Reshaping an antibody Fv against a Halostella DUF7344 protein

The starting design is an antibody Fv that sits across a mostly helical face of a DUF7344 domain-containing protein from Halostella. Nothing here is measured: all structures and effects on binding come from a structure prediction model.

Target: MTVTVGDPNDVFCALSDARRRHVLYYLLEHDDASLDELADVISGWLTVGRGMTTTPHRRNRIRTDLHHVHLPMLADFGFLEYDWESHHVELRDLSDEIHKLLDESLSVERARTTETPSPLRSQGG

Starting design: VH: DVQLQESGPGLVKPSQSLSLTCSVTGYSITSAPQWSWIRQFPGNKLEWMGYIFIDGETYFNPSLKSRFSITRDTSKNQFFLKLNSVTTEDTATYYCTRGDAKQQGFDFWGQGTSVTVSS VL: DIQLTQTTSSLSASLGDRVTISCRASQDIGFKLNWYQQKPDGTVKLLIYYAIFLHSGVPSRFTASGSGRDYSLAISNLEQEDIATYFCQQSENNRYTFGGGTKLEIK

Structure prediction before any mutation:
């Protein structure tokens, strides 16, 4: 079965969570990653971009959420392939339209990051 | 069609263990990301108890305080609940459910099995 | 844990009416809210996922809306089979919690 990203509902669901967006941003640049690399990416975003302390317990929770929720969800939508045994993640070949959408989403994200973040935006989920 | 069916004893004595089976037909339990147990107390309150993930890892509601476990038998397409040291507060209707990755919800439910914990 | 409050526990309406059921989360849950119908016989069905999308096979007279902390389910042109208890459920942190339910009766 071939799954391709194109359903607007799926795109909305995928992009409505900052953790899933940061996974996709990383993969746009790197093409693949391990689960542990992505846990570090999300932890780094929380520490540097949001000013939150990342403890070993919080990192374990981030890793569990990626493994059980976010990576399976993104895989079902067709953004990436996730091998849940090897923990290998690989970005799928996305249409030009989806690439442009993700690039624009990242551009909006970077513009807001250079400003003082609002508490409501930083709690997005 | 995906179907889930709970089975097990309807009456359990306090301090004993509750064991329930969810039998799944029409779908492989290794194909969905999560399979859950949810219980409904008298008065309608629903409580998610935990899931078993596609790789066999489990994640439980902390309220169950390590009394709870989920296991599976993939050759029989079944997963199981075990709840130790039950009290009358564990009296509930128990449902097994399938979790859907896209919806992050429970798109198929069993019929529910009533369990009373009484002396 | 994220708490969901359905302040109306019971609601009575007439056939053909439109009713709205509310659910408020203790924090912003980013559209990660589902709605379920539990019939009197105990049968549970998913109605709405991700706050606004209709699950496959659900009649279009069911609609939903909301964002942030505040969500609602609307049922138009009430029919006899709509007698049920309706629950919201959140999935923000893969620790699922449910609202207390709203029982709908037809008078």
């Amino acid at each position: 079965m071939t799954v391709t990203v194109g359903d607007p509902n799926d795109v909305f669901c995928a992009l409505s969570d900052a953790r899933r967006r940061h996974v996709l941003y990383y993969l746009l640049e790197h093409d693949d990653a391990s689960l542990d690399e992505l846990a570090d990416v999300i932890s780094g975003w929380l520490t540097v971009g949001r000013g939150m302390t990342t403890t070993p317990h919080r990192r374990n929770r981030i890793r569990t959420d990626l493994h059980h929720v976010h990576l399976p969800m993104l895989a079902d939508f067709g953004f990436l392939e996730y091998d849940w045994e090897s923990h290998h993640v690989e970005l799928r070949d996305l249409s030009d339209e989806i690439h442009k959408l993700l690039d624009e989403s990242l551009s909006v994200e970077r513009a807001r990051t250079t400003e003082t973040p609002s508490p409501l935006r930083s709690q997005g989920g | 069609d995906v179907q889930l069916q709970e089975s097990g004893p309807g009456l359990v004595k306090p301090s004993q263990s509750l064991s329930l089976t969810c039998s799944v037909t029409g779908y492989s339990i290794t194909s969905a990301p999560q399979w859950s147990w949810i219980r409904q107390f008298p008065g309608n309150k629903l409580e998610w108890m935990g899931y078993i993930f596609i790789d066999g890892e489990t994640y439980f509601n902390p309220s169950l305080k390590s009394r709870f476990s989920i296991t599976r038998d993939t050759s029989k397409n079944q997963f199981f609940l075990k709840l130790n040291s039950v009290t009358t507060e564990d009296t509930a209707t128990y449902y097994c459910t399938r979790g859907d990755a896209k919806q992050q919800g429970f798109d198929f439910w069993g019929q529910g099995t009533s369990v009373t914990v009484s002396s | 844990d994220i708490q969901l409050t359905q302040t109306t526990s019971s609601l009575s309406a007439s056939l053909g009416d439109r009713v709205t059921i509310s659910c408020r989360a203790s924090q912003d849950i980013g559209f990660k809210l589902n709605w379920y119908q539990q019939k009197p016989d105990g049968t549970v069905k998913l109605l709405i996922y991700y706050a606004i999308f209709l699950h496959s096979g659900v009649p279009s007279r069911f609609t939903a809306s909301g964002s942030g902390r505040d969500y609602s389910l609307a049922i138009s042109n009430l029919e006899q089979e709509d007698i049920a208890t309706y629950f919201c459920q959140q999935s923000e942190n893969n620790r699922y919690t449910f609202g207390g339910g709203t029982k709908l009766e037809i008078k």

The prefixes H: and L: mark the heavy and light chains, each numbered sequentially; unprefixed residues belong to the target. Heavy CDR2 gathers around His67, His68 and Trp84, while heavy CDR3 lies over Val69, Pro72 and Met73 and reaches Asp10. The light chain covers Asn9 to Arg20. Each mutant is built on the current lead, initially this design, and compared with it.

What does H:Y51L/H:Y59L/L:F31S/L:Y49R do? H:Tyr51 hydrogen-bonds to His68, H:Tyr59 grazes Arg61, L:Phe31 rests on Phe12, and framework L:Tyr49 has no lasting contact.

Prediction: Affinity is much lower, and the model cannot place the Fv reliably. Removing several aromatic rings may cost too much contact, but no single edit can be blamed.

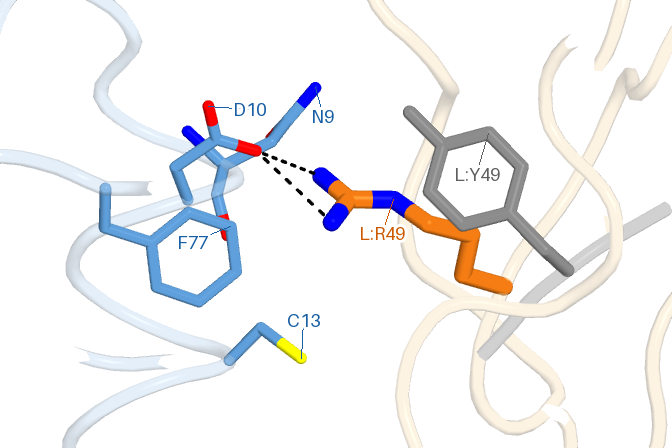
L:Y49R near target Asn9, Asp10, Cys13 and Phe77, with old side chains gray, new ones orange and target residues blue. The close-ups each come from a single predicted structure, whose polar contacts are dashed; the description keeps to bonds found in a majority of the models.

How does H:Y59W/H:G99L/H:A101I/L:Q27D fare? H:Tyr59 skims Arg61 and H:Ala101 meets Pro72; H:Gly99 and L:Gln27 make no stable contact.

Prediction: Affinity is higher, and all four edits enter the lead. H:Trp59 lies against Arg61 and Thr64, while H:Ile101 spans Pro72, Met73 and Asp76. These larger side chains plausibly bury more of the helical face, though neither is tested alone. The other two still make no stable contact.

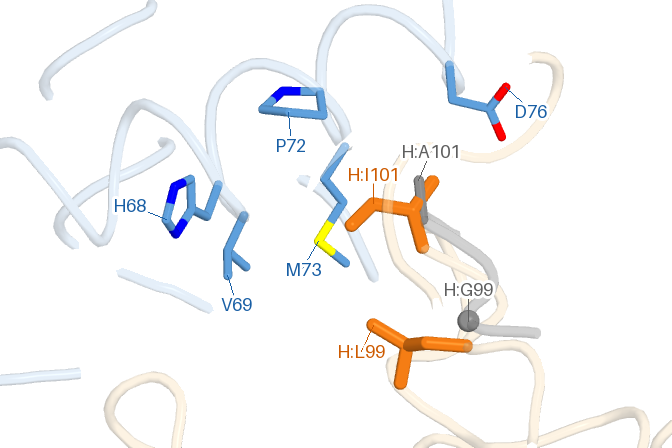
H:A101I and H:G99L with target His68, Val69, Pro72, Met73 and Asp76.

What about H:I101R/H:K102R/H:Q104N/L:F31V? H:Ile101 covers Pro72, Met73 and Asp76; H:Lys102 pairs with Asp10 and touches Asp76 and Phe77. H:Gln104 meets Met73, and L:Phe31 meets Phe12.

Prediction: Binding is about unchanged, so the lead stays. The arginines add hydrogen bonds to the His68 and Asp76 backbones, and the Asp10 salt bridge survives. Light-chain links to Arg19 and Arg20 disappear, perhaps cancelling any gain.

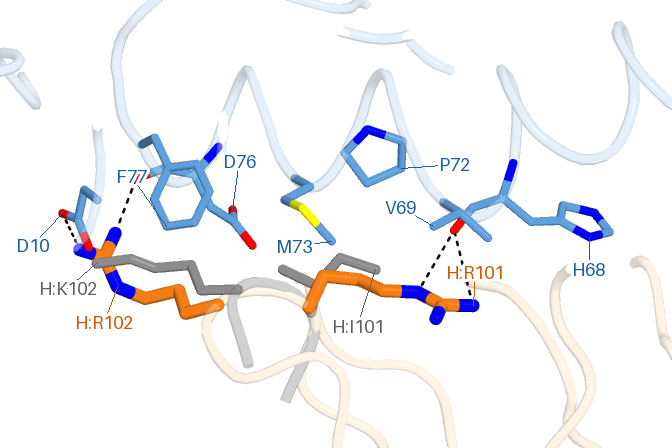
H:I101R and H:K102R with target Asp10, His68, Pro72, Met73, Asp76 and Phe77.

What follows from H:F53E/H:I54V/H:E57R/L:N93I? H:Phe53 lies against His67, His68 and Pro72, and H:Ile54 against Trp84. H:Glu57 hydrogen-bonds to His68, and L:Asn93 to Arg19 and Arg61.

Prediction: The mutant falls far behind and is dropped. H:Glu53 bonds to His68 and H:Arg57 to the Trp84 backbone, but H:Val54 loses Trp84 and H:Asp55 releases His67. The new polar contacts apparently cannot replace the original fit around the histidines.

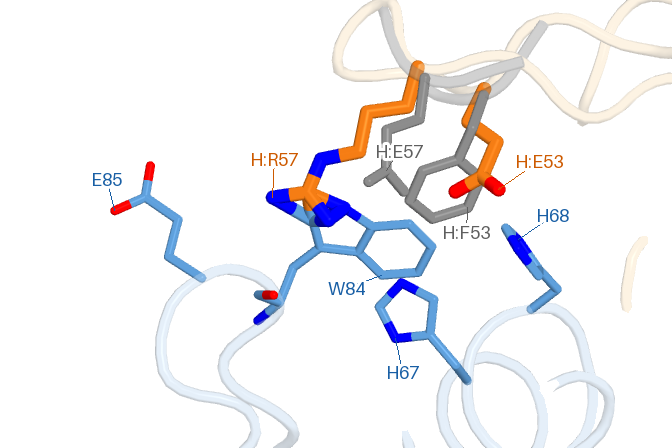
H:F53E and H:E57R near target His67, His68, Trp84 and Glu85, with the old binder laid onto the new pose.

What does L:N93T do alone? L:Asn93 hydrogen-bonds to Arg19 and, through its backbone, to Arg61.

Prediction: Affinity stays level, and the edit is not kept. L:Thr93 holds neither arginine, but the L:Glu92 backbone picks up Arg19, which may compensate.

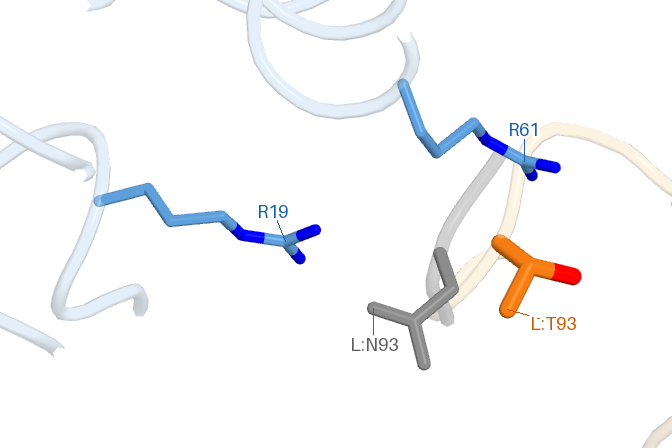
L:N93T with target Arg19 and Arg61.

How about H:D55G/L:G30A/L:Y49K/L:Y96S? H:Asp55 hydrogen-bonds to His67 and touches Trp84. L:Gly30 just brushes Ser16, L:Tyr49 Asn9 and Cys13, and L:Tyr96 Val69.

Prediction: The edits are expected to hurt badly and are discarded. No dependable binding arrangement emerges. Glycine cannot supply the aspartate's bond to His67, although the lost tyrosines could also matter.

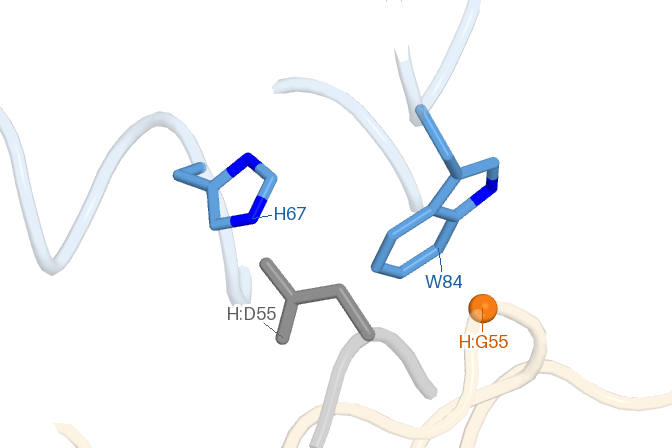
H:D55G with target His67 and Trp84.

What is the effect of H:P33L? H:Pro33, in CDR1, has no lasting target contact.

Prediction: Binding is much the same, and proline stays. H:Leu33 reaches Pro72, but H:Phe53 and H:Ile101 already cover that residue, so there may be little left to gain.

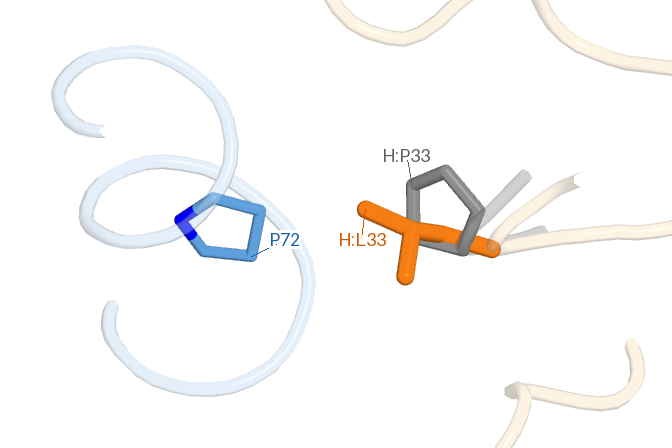
H:P33L with target Pro72.

And L:F31P? L:Phe31 leans on Phe12.

Prediction: The mutant ties with the lead, which remains. L:Pro31 touches Phe12 and Ser16, and H:Ile101 gains Val69. A small nonpolar side chain seems sufficient here.

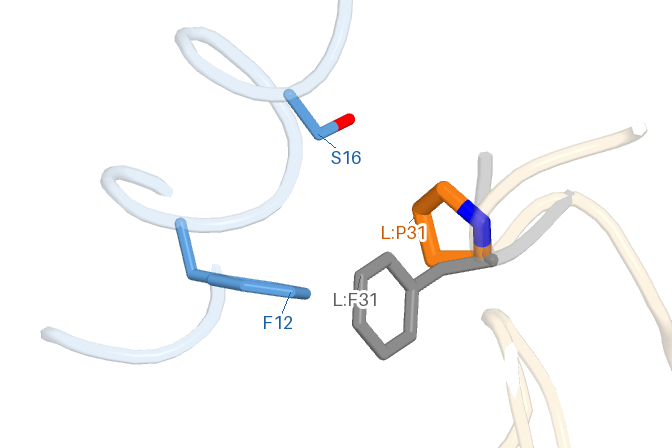
L:F31P with target Phe12 and Ser16.

Where does H:Y51D/H:F53L/H:W59L/L:E92Q land? H:Tyr51 bonds to His68, H:Phe53 covers both histidines and Pro72, and H:Trp59 covers Arg61 and Thr64. L:Glu92 pairs with Arg19 but sits near like-charged Asp17.

Prediction: It binds far more weakly and is set aside. H:Asp51 loses contact, both leucines touch only His68, and L:Gln92 gives up the salt bridge. Smaller side chains probably leave the helix poorly covered.

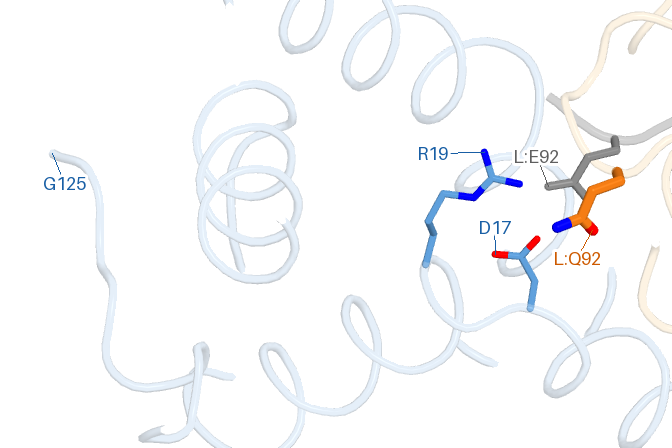
L:E92Q with target Asp17, Arg19 and Gly125.

What happens with H:F53G alone? The H:Phe53 ring contacts His67, His68 and Pro72.

Prediction: Binding is severely impaired, so phenylalanine stays. Glycine makes none of those contacts, and H:Tyr51 loses its bond to His68, though H:Glu57 gains one to His67. The ring appears both to fill this site and to steady its neighbors.

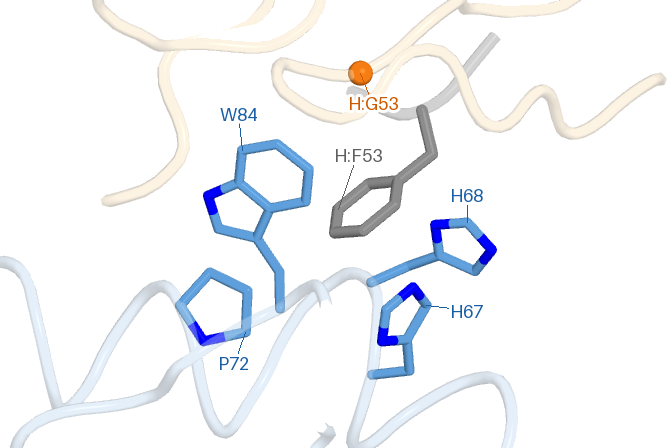
H:F53G with target His67, His68, Pro72 and Trp84.

What comes of H:W59Y/H:I101P/H:K102L/L:F53N? H:Trp59 covers Arg61 and Thr64, and H:Ile101 spans Pro72, Met73 and Asp76. H:Lys102 pairs with Asp10, and L:Phe53 rests on Asn9, Phe12 and Cys13.

Prediction: Affinity drops sharply, and the lead stands. H:Tyr59 makes only glancing contact, H:Pro101 keeps just Pro72, and H:Leu102 just Phe77. L:Asn53 bonds to Asn9, probably a poor return for the lost packing and salt bridge.

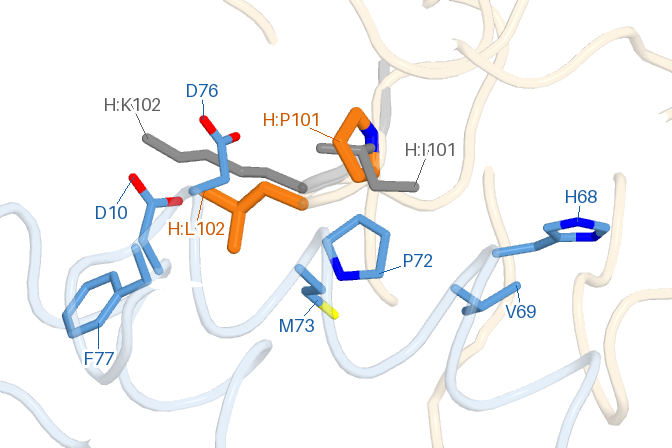
H:K102L and H:I101P with target Asp10, Pro72, Met73, Asp76 and Phe77.

What does L:I52F bring? L:Ile52, in CDR2, makes no stable target contact.

Prediction: This edit improves binding and joins the lead. L:Phe52 reaches Phe12, suggesting that the larger ring adds useful nonpolar contact. Elsewhere, H:Ile101 gains Val69 and H:Gln104 leaves Met73.

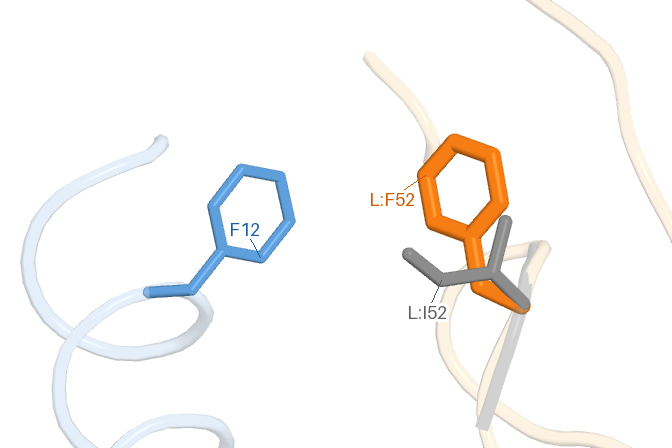
L:I52F with target Phe12.

How does H:F53S/H:I54L/L:Y49L/L:Y50R compare? H:Phe53 covers the histidines and Pro72, and H:Ile54 meets Trp84. L:Tyr49 grazes Cys13, while L:Tyr50 lies on Phe12 and Cys13 and bonds to Arg20.

Prediction: It comes out far behind, with no trustworthy placement, and is dropped. Losing H:Phe53 could be enough, and an arginine near Arg20 may add repulsion.

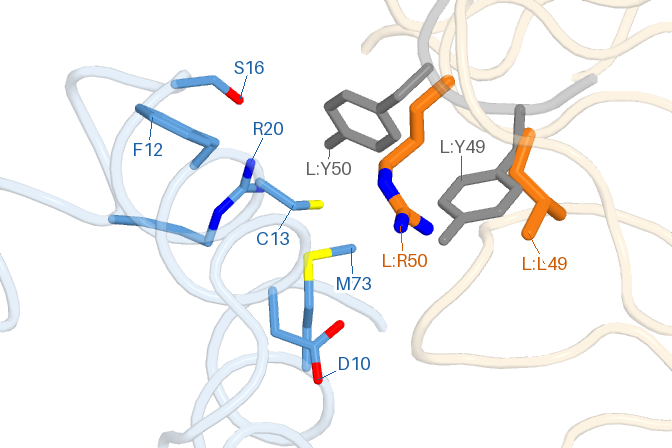
L:Y50R and L:Y49L with target Asp10, Phe12, Cys13, Ser16, Arg20 and Met73.

What results from H:Q34R/L:K32N/L:Y50F/L:R95M? H:Gln34 bonds to the His68 backbone, and L:Tyr50 touches Phe12 and Cys13 and bonds to Arg20. L:Lys32 pairs with Asp17 but lies near Arg19, and L:Arg95 sits near Arg61.

Prediction: The mutant binds more tightly and becomes the current lead. L:Phe50 rests on Cys13 and Ser16, H:Arg34 and L:Met95 touch only lightly, and L:Asn32 loses contact. Both hydrogen bonds and the salt bridge go, as does some packing nearby. Relief of repulsion from Arg19 and Arg61 may outweigh these losses, but no edit is isolated.

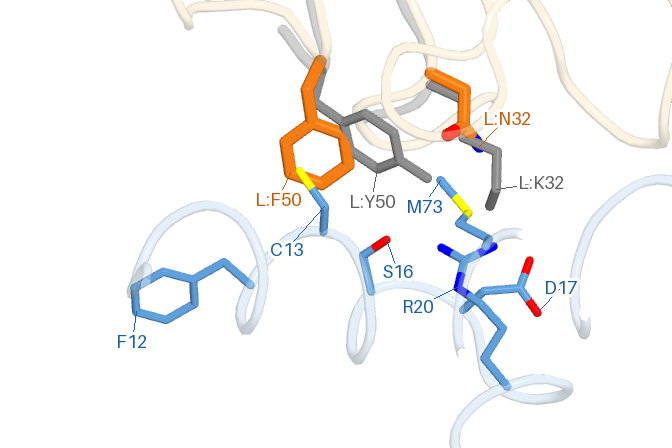
L:Y50F and L:K32N with target Phe12, Cys13, Ser16, Asp17 and Arg20.

What about H:Y51A/H:E57R/H:W59L/L:N93D? H:Tyr51 and H:Glu57 bond to His68, H:Trp59 covers Arg61 and Thr64, and L:Asn93 bonds to Arg19 and Arg61.

Prediction: Affinity is far lower, and the edits are left out. The Fv shifts, with H:Arg57 skimming His67 and His87 and the other new residues out of contact. H:Phe53 slips off His67 and Pro72, suggesting that the heavy CDR2 contacts depend on one another.

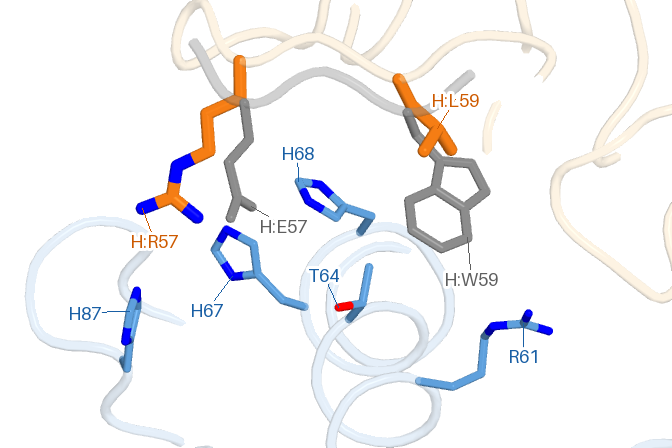
H:E57R and H:W59L with target Arg61, Thr64, His67, His68 and His87.

How does H:E57Y/H:I101R/L:F50E/L:N94G do? H:Glu57 bonds to His68, H:Ile101 covers Pro72 and Met73, L:Phe50 meets Cys13 and Ser16, and L:Asn94 touches Val69.

Prediction: Binding is greatly impaired, and the lead stays. The model finds no convincing complex, so contacts cannot explain the result. H:Arg101 was tolerated in an earlier combination, which points tentatively to the other edits.

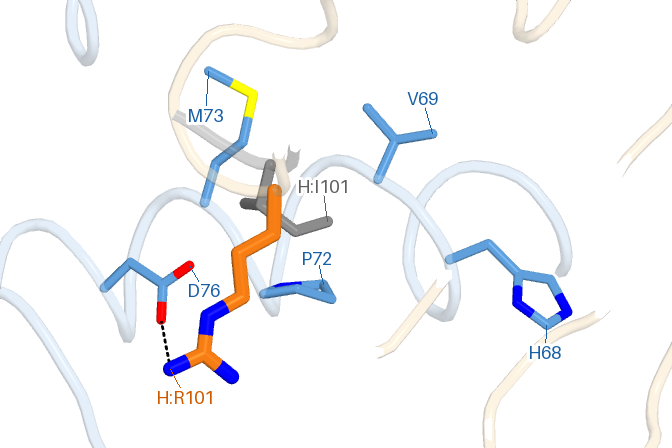
H:I101R with target His68, Val69, Pro72, Met73 and Asp76.

What does H:F53L/H:I54T/H:I101V/H:K102R do? H:Phe53 covers the histidines and Pro72, H:Ile54 meets Trp84, H:Ile101 covers Pro72 and Met73, and H:Lys102 pairs with Asp10.

Prediction: It binds more weakly and is not adopted. H:Val101 keeps its patch and H:Arg102 pairs with both Asp10 and Asp76. However, H:Leu53 trades His67 and Pro72 for Trp84, which H:Thr54 hardly reaches. The CDR2 losses probably outweigh the added salt bridge.

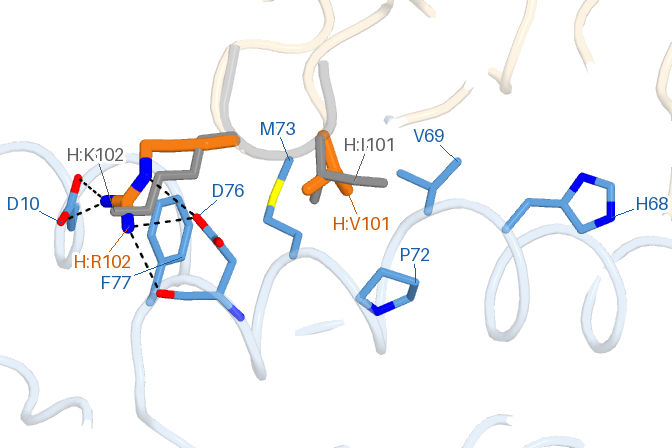
H:K102R and H:I101V with target Asp10, Pro72, Met73, Asp76 and Phe77.

The best design carries H:Q34R/H:Y59W/H:G99L/H:A101I/L:Q27D/L:K32N/L:Y50F/L:I52F/L:R95M. Its interface is modelled confidently, and its predicted affinity is far higher than at the start.

Final design: VH: DVQLQESGPGLVKPSQSLSLTCSVTGYSITSAPRWSWIRQFPGNKLEWMGYIFIDGETWFNPSLKSRFSITRDTSKNQFFLKLNSVTTEDTATYYCTRLDIKQQGFDFWGQGTSVTVSS VL: DIQLTQTTSSLSASLGDRVTISCRASDDIGFNLNWYQQKPDGTVKLLIYFAFFLHSGVPSRFTASGSGRDYSLAISNLEQEDIATYFCQQSENNMYTFGGGTKLEIK

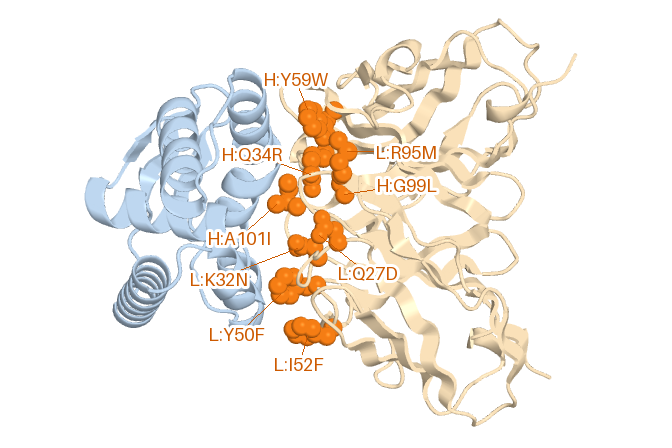
The whole final complex, with the target pale blue, the binder pale orange and side chains that differ from the start as orange spheres.

The predictions favor an aromatic and polar cluster around His67 and His68. H:Phe53 has the clearest support, since removing that side chain alone is very costly. Beside it, they favor the hydrogen-bonding H:Tyr51, H:Asp55 and H:Glu57, with H:Ile54 against Trp84, though these are changed only in combinations.

They also favor a large ring at H:59 over Arg61 and Thr64, a branched nonpolar residue at H:101 over Pro72 and Met73, and a positive charge at H:102 for Asp10. Aromatics at L:50, L:52 and L:53 suit the helix from Asn9 to Ser16, although the L:Phe52 contact with Phe12 does not persist in the final model. H:33, L:31 and L:93 tolerate the single edits tried. The predictions argue against stripping rings from heavy CDR2, against trading broad packing for a stray hydrogen bond and, more tentatively, against positive charges beside Arg19, Arg20 and Arg61.